The target is the addiction module toxin RelE from the Patescibacteria group.

Target sequence: MTYQIQVQKSAKKQLDKIPSIYRSKIGKAIDSLAFDPFQGKKLEGELRGNYSIRVWPYRIIYQIYKKELIVLIIEVGHRQGIY

Starting nanobody, numbered sequentially along the chain: QVQLQESGGGLVQAGGSLRLSCAASGHTSSILEVGWFRQAPGKEREFVGAINLYFGIISYADSVKDRFTISRDNAKNTVYLEMNNLKPEDTAVYYCAATDELIIGASKPSLYDYWGQGTQVTVSS

Predicted structure:
């Protein structure tokens, strides 16, 4: 059973600014979440309820909707600049 | 504002091959995912596969994964479905569909805004 990947419009705008070689690597990492979305790090504090995966030098922040089988990509940015 | 037209369907013997085309016209730069669906008589429309044009990621239904190949020609605004080792159960009307949302592996028809008219594929035994 696989999850459907959706990318928030704000996250797409972030992706548009990323060089194409990194964008390709990010796409592969995001696609892998369809198979196992729980592979990411569960975030705490102000980002509680979210997950992250890393594709150096970027970090991808996402949410999992288990009932709907959806992974929502909410942020993609440099590992120290995601807001 | 986007029009899709499938072509390449026809009658083929089992074990044969066909290549379908999905040509897009209109505001084609907004398209981010193209999906292929099929519908046999009396059955629900079934996902075949999709290509995410933003990332270049291709997804297939399990039933066709080893036999079907999706590719694209950006210069012609065309997506292809190459079908090999065809079986009688592949007989259906094949549809291409498109969306301007960034979705990967969109397997539900409701996620697509634009649809072609369909092309018949008939596989005889």
């Amino acid at each position: 059973m696989t999850y459907q990947i959706q990318v928030q419009k704000s996250a797409k705008k972030q992706l548009d600014k990323i060089p194409s070689i990194y964008r390709s690597k990010i796409g592969k990492a995001i696609d892998s979440l369809a198979f196992d979305p729980f592979q990411g790090k569960k975030l705490e504090g102000e980002l509680r309820g979210n997950y992250s995966i890393r594709v150096w030098p970027y970090r991808i922040i996402y949410q999992i909707y288990k009932k709907e089988l959806i992974v929502l990509i909410i942020e993609v940015g440099h590992r120290q600049g995601i807001y | 504002q986007v029009q899709l037209q499938e072509s390449g369907g026809g009658l083929v013997q089992a074990g044969g091959s066909l290549r379908l085309s999905c040509a897009a016209s209109g505001h084609t730069s907004s398209i981010l995912e193209v999906g292929w669906f099929r519908q046999a008589p009396g059955k629900e429309r079934e996902f075949v596969g999709a290509i995410n044009l933003y990332f270049g990621i291709i997804s297939y239904a399990d039933s066709v994964k080893d036999r079907f190949t999706i590719s694209r020609d950006n210069a012609k605004n065309t997506v292809y479905l190459e079908m090999n080792n065809l079986k009688p159960e592949d007989t259906a009307v094949y549809y291409c569909a498109a969306t301007d949302e960034l979705i990967i592996g969109a397997s539900k028809p409701s996620l697509y805004d634009y649809w072609g008219q369909g092309t018949q594929v008939t596989v005889s035994s």

Every structure described here, and every gain, loss or lack of change, is a computational estimate and not a measurement.

The first design changes the binder's Gly105 to Tyr in CDR3, and predicted binding is much stronger. Glycine has no side chain and only grazes the target's Gln4. Tyrosine lies against the target's Thr2 and the helical residues Asp31, Ala34 and Phe35, and it hydrogen bonds to Asp31. Its ring probably covers an unused, partly nonpolar surface while its hydroxyl supplies a partner for the acid. In CDR2, Phe55 also gains contact with the target's Ile30, while Ile57 loses Gly27. Tyr105 is carried forward.

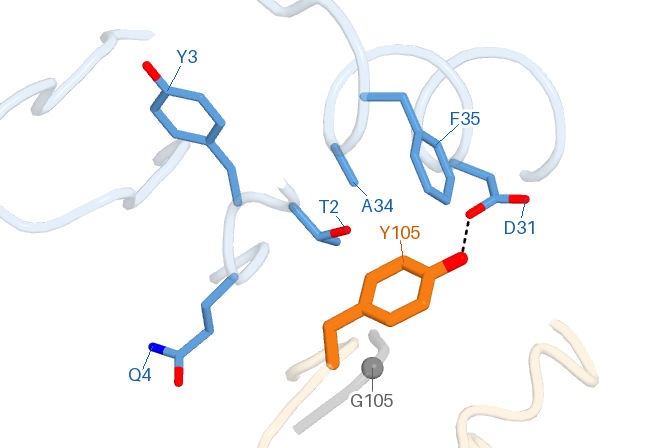
Gly105 to Tyr beside the target's Thr2, Asp31, Ala34 and Phe35, with the old residue gray, the new one orange and target residues blue. Only one of the repeated predictions is pictured each time, with dashes for its possible hydrogen bonds; only those that persist from model to model count as bonds in the text.

Next come Glu33 to Asp in CDR1, and Ser107 to Thr and Asp113 to Ala in CDR3. This design scores above the best design so far. None of these positions touches the target consistently, before or after. The binder's Ala106 now rests on the target's Gln4, and Leu32 sits on Lys12 as it did at the start. An indirect effect on loop shape is possible, but the contacts do not show which replacement helps. All three are kept.

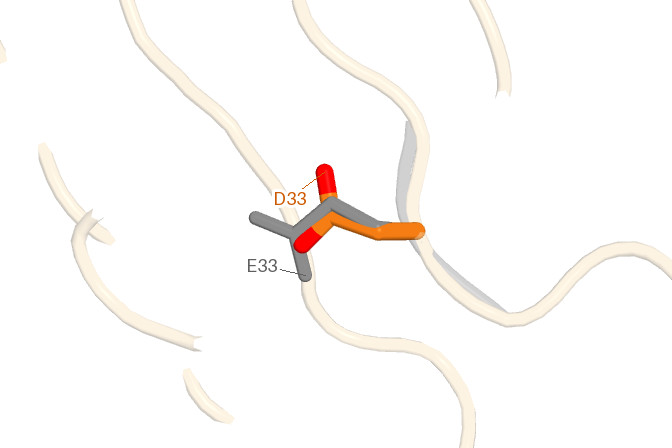
Glu33 to Asp, with no target residue near enough to be drawn.

Combining Tyr54 to Trp, Ile103 to Arg and Tyr105 to Lys is strongly disfavored by the calculation. No reliable bound arrangement emerges, so only the old contacts can be described. Tyr54, in CDR2, lies against the target's Lys12, Leu15 and Arg23 and hydrogen bonds to Asp16, including its backbone. Ile103 only brushes the target's Ile5 and Gln6. Losing both well-connected tyrosines is a plausible cause, though the effects cannot be separated. The replacements are dropped.

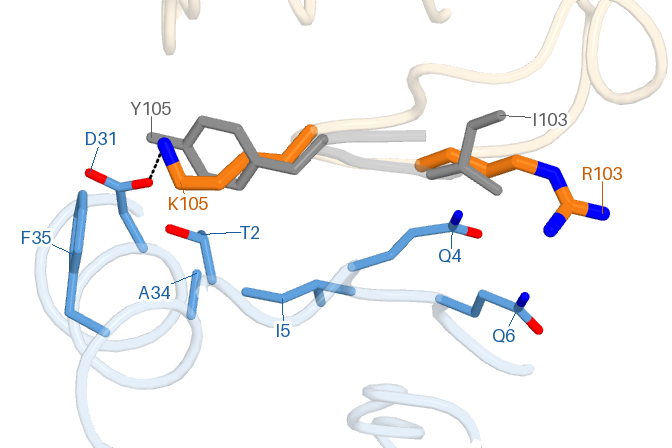
Tyr105 to Lys and Ile103 to Arg, with the target's Thr2, Gln4, Ile5, Gln6, Asp31 and Phe35.

With Tyr105 to Asp alone, the design is expected to be a much weaker binder, and the model finds no dependable placement for it. Aspartate is probably too short to cover the target's Ala34 and Phe35, and it offers a negative charge where tyrosine hydrogen bonds to Asp31. Tyr105 stays.

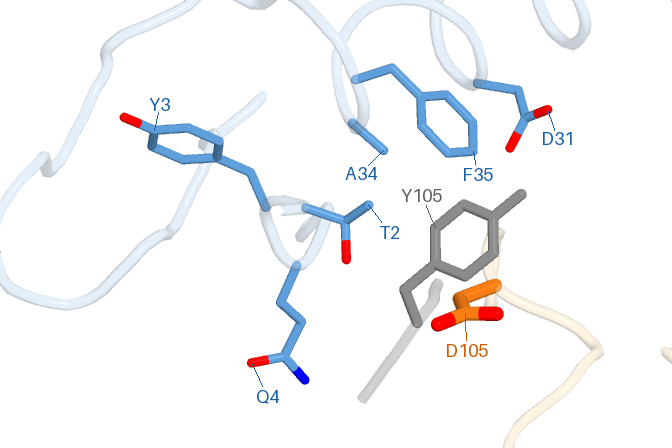
Tyr105 to Asp near the target's Thr2, Asp31, Ala34 and Phe35.

The replacement Phe55 to His scores far below the best design so far, again without a trustworthy bound structure. Phenylalanine sits on the target's Leu15, Gly27 and Ile30, where the lack of a side chain at Gly27 lets a ring approach the helix closely. The smaller, more polar histidine probably suits this greasy surface poorly, and it is not kept.

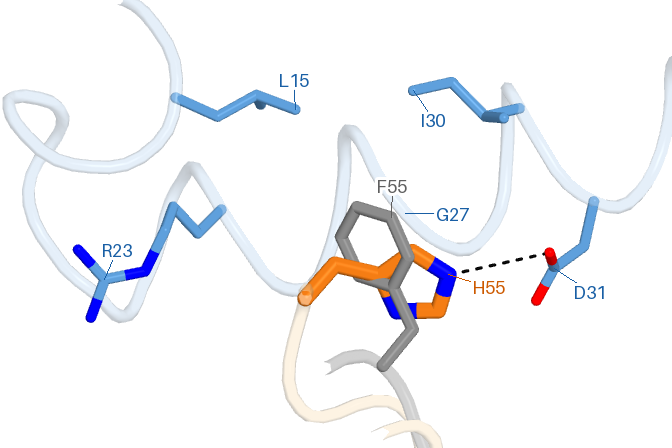
Phe55 to His, with the target's Leu15, Gly27 and Ile30.

When the binder's Tyr105 becomes Phe, the modelled interaction gets much weaker. The ring still meets the target's Thr2, Ala34 and Phe35, but both the packing and the hydrogen bond with Asp31 disappear. Elsewhere, Phe55 loses the target's Ile30, and Ile103 takes over from Ala106 against Gln4. Because the two side chains differ only by a hydroxyl, this is good evidence that the bond to Asp31 matters and that a ring alone is not enough. Tyrosine is retained.

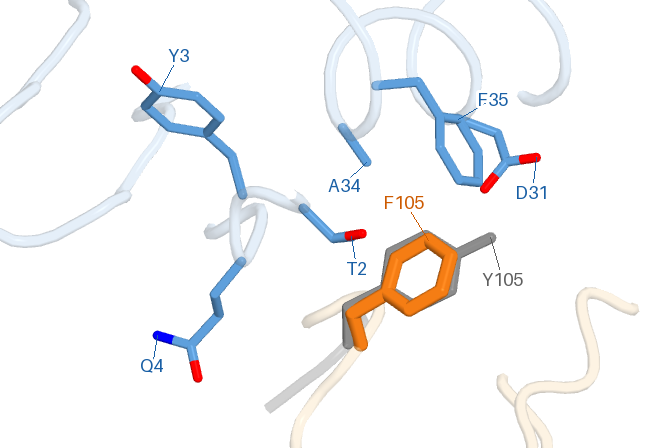
Tyr105 to Phe among the target's Thr2, Asp31, Ala34 and Phe35.

Another design joins Tyr54 to Phe, Ile57 to Tyr and Ile104 to Val. Predicted binding is far weaker, and its position on the target is uncertain. Phe54 lacks the hydroxyl to bond with the target's Asp16, and Tyr57 adds bulk where isoleucine rests on Asp31. Val104 shortens a residue that packs on the target's Ile5 and pairs with it backbone to backbone. Any of these could contribute, and none is carried forward.

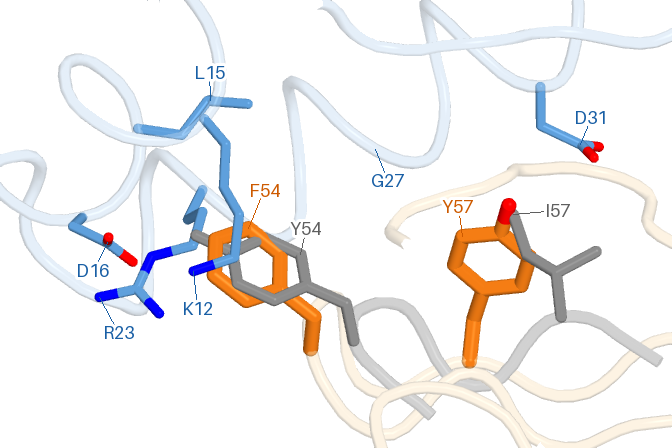
Tyr54 to Phe and Ile57 to Tyr, with the target's Lys12, Leu15, Asp16, Arg23, Gly27 and Asp31.

Ile57 to Leu, by itself, is disfavored by the calculation. Both side chains lie against the target's Asp31, so the contacts do not explain the loss. Isoleucine branches closer to the backbone, which may give it a better fit here. It stays in place.

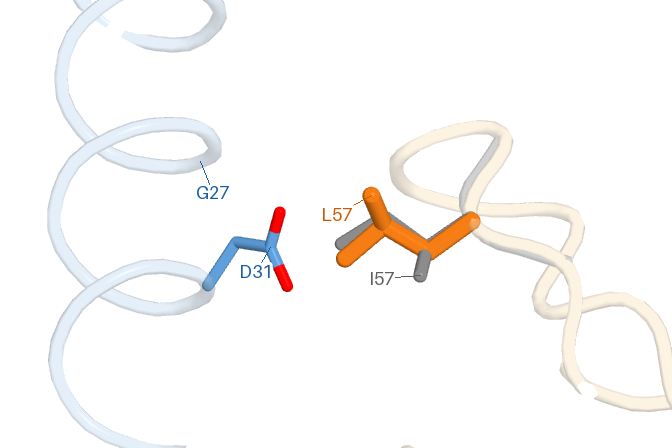
Ile57 to Leu beside the target's Gly27 and Asp31.

At the same position, Ile57 to Glu gives a design expected to bind much more weakly. Glutamate still touches the target's Asp31, but now two negative charges lie close together. Repulsion could explain why this costs more than the neutral leucine does. The replacement is discarded.

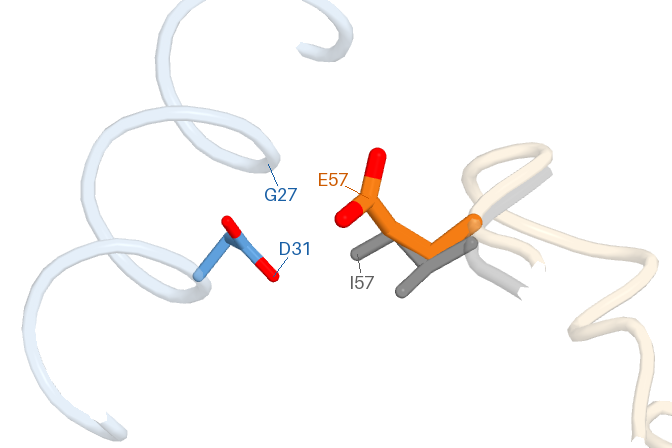
Ile57 to Glu beside the target's Gly27 and Asp31.

Leu32 to Tyr, Tyr54 to Arg and Leu102 to Val together score far below the best design so far, and no convincing complex is predicted. All three original residues touch the target's Lys12, and Leu102 in CDR3 also packs on Val7 and hydrogen bonds to its backbone. Arginine would bring a positive charge near the target's Lys12 and Arg23, while valine would have less reach than leucine. The individual effects are unknown, and the set is dropped.

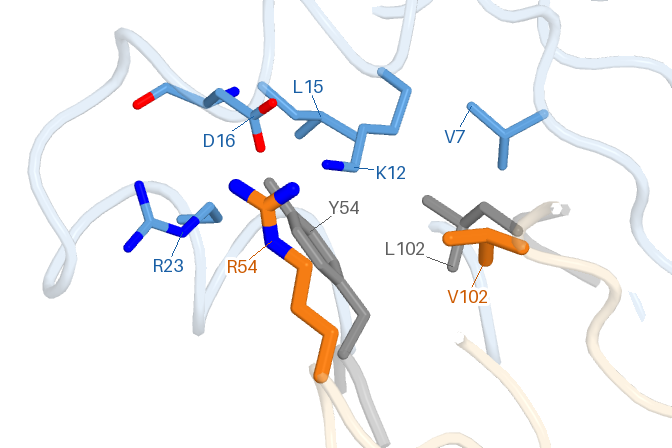
Leu102 to Val and Tyr54 to Arg, laid onto the earlier design's pose, with the target's Val7, Lys12, Leu15, Asp16 and Arg23.

For Tyr54 to Gln alone, the modelled interaction gets much weaker. Glutamine only skims the target's Lys12, Leu15 and Arg23, and the hydrogen bonds to Asp16 are gone. A polar tip is apparently not sufficient. Tyrosine's flat ring can lie on leucine and on the hydrocarbon stems of lysine and arginine while holding its hydroxyl toward the acid. Tyr54 is kept.

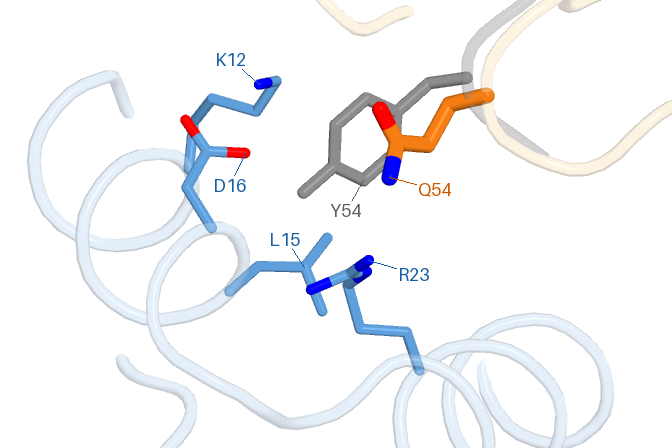
Tyr54 to Gln among the target's Lys12, Leu15, Asp16 and Arg23.

With Leu32 to Asn, Ile103 to Leu and Tyr105 to Glu, predicted binding is weaker. Asn32 keeps only a light touch on the target's Lys12. Glu105 reaches Thr2 and Ala34, but loses Phe35 and trades the hydrogen bond to Asp31 for a nearby like charge. Phe55 and Ala106 also lose the target's Ile30 and Gln4, respectively. In return, Leu103 settles on the target's Gln6, Ile104 on Asp31 and Leu111 on Gln4. These gains may be why the loss is smaller than in other designs that remove Tyr105, but the design is still set aside.

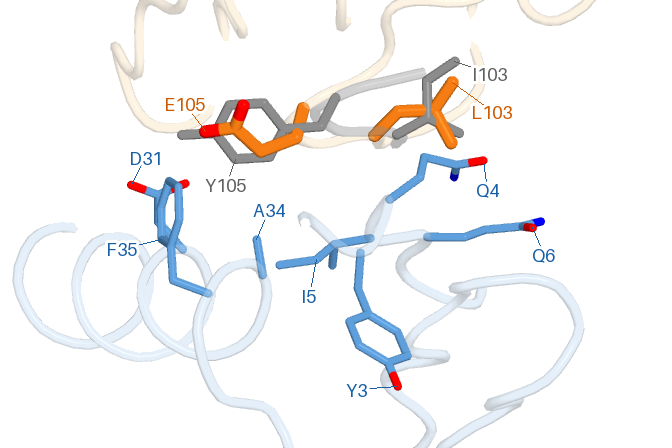
Tyr105 to Glu and Ile103 to Leu, with the target's Gln4, Gln6, Asp31, Ala34 and Phe35.

The calculation strongly disfavors the combination of Leu32 to Phe, Phe55 to Leu and Ile104 to Leu. Phe32 still meets the target's Lys12, Leu104 preserves the packing and backbone bond with Ile5, and Ile103 replaces Ala106 against Gln4. The clearest loss is at Leu55, which touches Gly27 but no longer Leu15 or Ile30. That fits a need for a broad nonpolar ring, although the other replacements may share responsibility. None is kept.

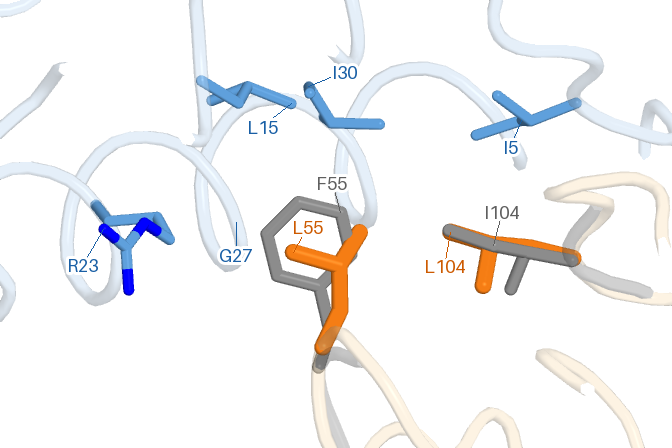
Ile104 to Leu and Phe55 to Leu, with the target's Ile5, Leu15, Gly27 and Ile30.

Leu102 to Tyr yields what is expected to be a much weaker binder. Tyrosine keeps the backbone bond to the target's Val7 and the packing on Val7 and Lys12, while the contact with Gln4 again passes from Ala106 to Ile103. These contacts do not account for so large a drop, though the bigger ring may disturb how CDR3 lies along the target's strand. Leucine remains.

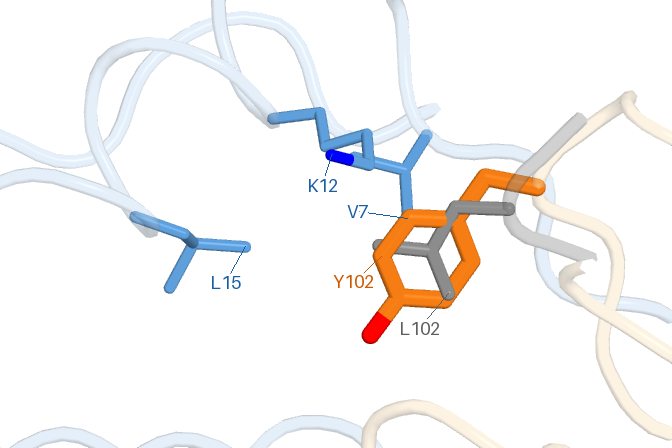
Leu102 to Tyr beside the target's Val7, Lys12 and Leu15.

Changing Ile104 to Leu, Tyr105 to Val and Ala106 to Val makes the modelled interaction far weaker. Leu104 holds on to the target's Ile5 and adds Ile30 and Asp31, and Val106 touches Thr2 instead of Gln4. In CDR2, Ile57 regains the target's Gly27 while Phe55 loses Ile30. Val105 makes no lasting contact, and the new packing nearby probably cannot make up for the missing tyrosine. The best design so far is unchanged.

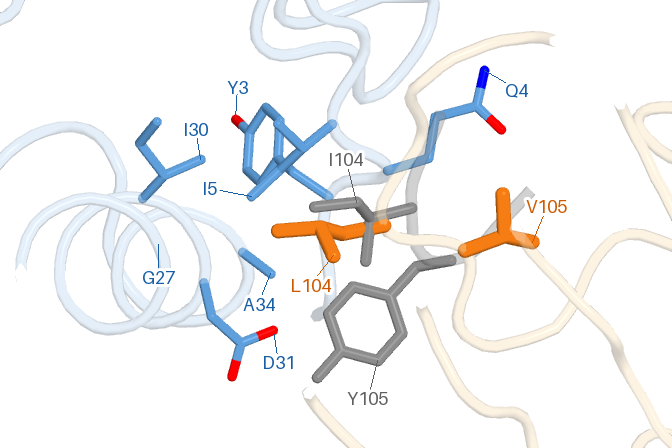
Ile104 to Leu and Tyr105 to Val, with the target's Gln4, Ile5, Ile30, Asp31 and Ala34.

A design with Tyr54 to Thr, Tyr105 to Val and Ala106 to Gly scores far below the best design so far and has no reliable modelled complex. Short side chains replace both tyrosines that bond to the target's aspartates, and glycine removes the methyl group at the position that meets Gln4. The loss agrees with the single replacements at 54 and 105, but it cannot be divided among the three. These replacements are dropped.

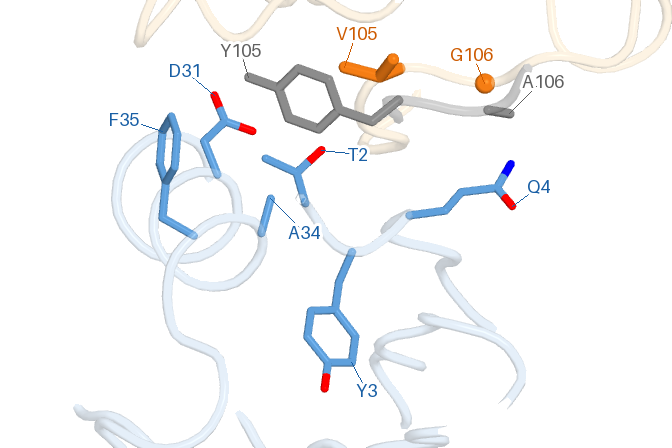
Tyr105 to Val and Ala106 to Gly, with the target's Thr2, Gln4, Asp31, Ala34 and Phe35.

The best design overall is the second, carrying Gly105 to Tyr, Glu33 to Asp, Ser107 to Thr and Asp113 to Ala. Its interface is modelled with confidence, and its predicted binding is much stronger than that of the starting nanobody.

Its sequence is: QVQLQESGGGLVQAGGSLRLSCAASGHTSSILDVGWFRQAPGKEREFVGAINLYFGIISYADSVKDRFTISRDNAKNTVYLEMNNLKPEDTAVYYCAATDELIIYATKPSLYAYWGQGTQVTVSS

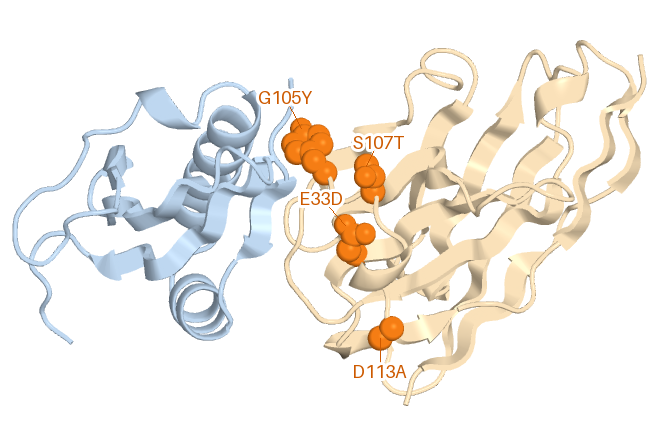
The whole final complex, with the target pale blue, the binder pale orange and the side chains that differ from the start as orange spheres.

Against this target, the predictions favor tyrosine at binder positions 54 and 105, each covering a patch of the target while hydrogen bonding to an aspartate, Asp16 and Asp31 respectively. They favor a nonpolar ring at 55, over the target's Leu15, Gly27 and Ile30, and isoleucine at 57, beside Asp31. In CDR3, Leu102 and Ile104 pair through their backbones with the target's Val7 and Ile5 and pack against them. Leu32 on the target's Lys12 and Ala106 on Gln4 complete the interface, although the side chains at 32, 104 and 106 are never tested alone.

The calculations disfavor acidic side chains near the target's Asp31, loss of the hydroxyl at 105, smaller or more polar residues at 54 and 55, and tyrosine at 102. Even replacements that keep the same contacts can weaken predicted binding, so side-chain shape appears to matter along with chemical type.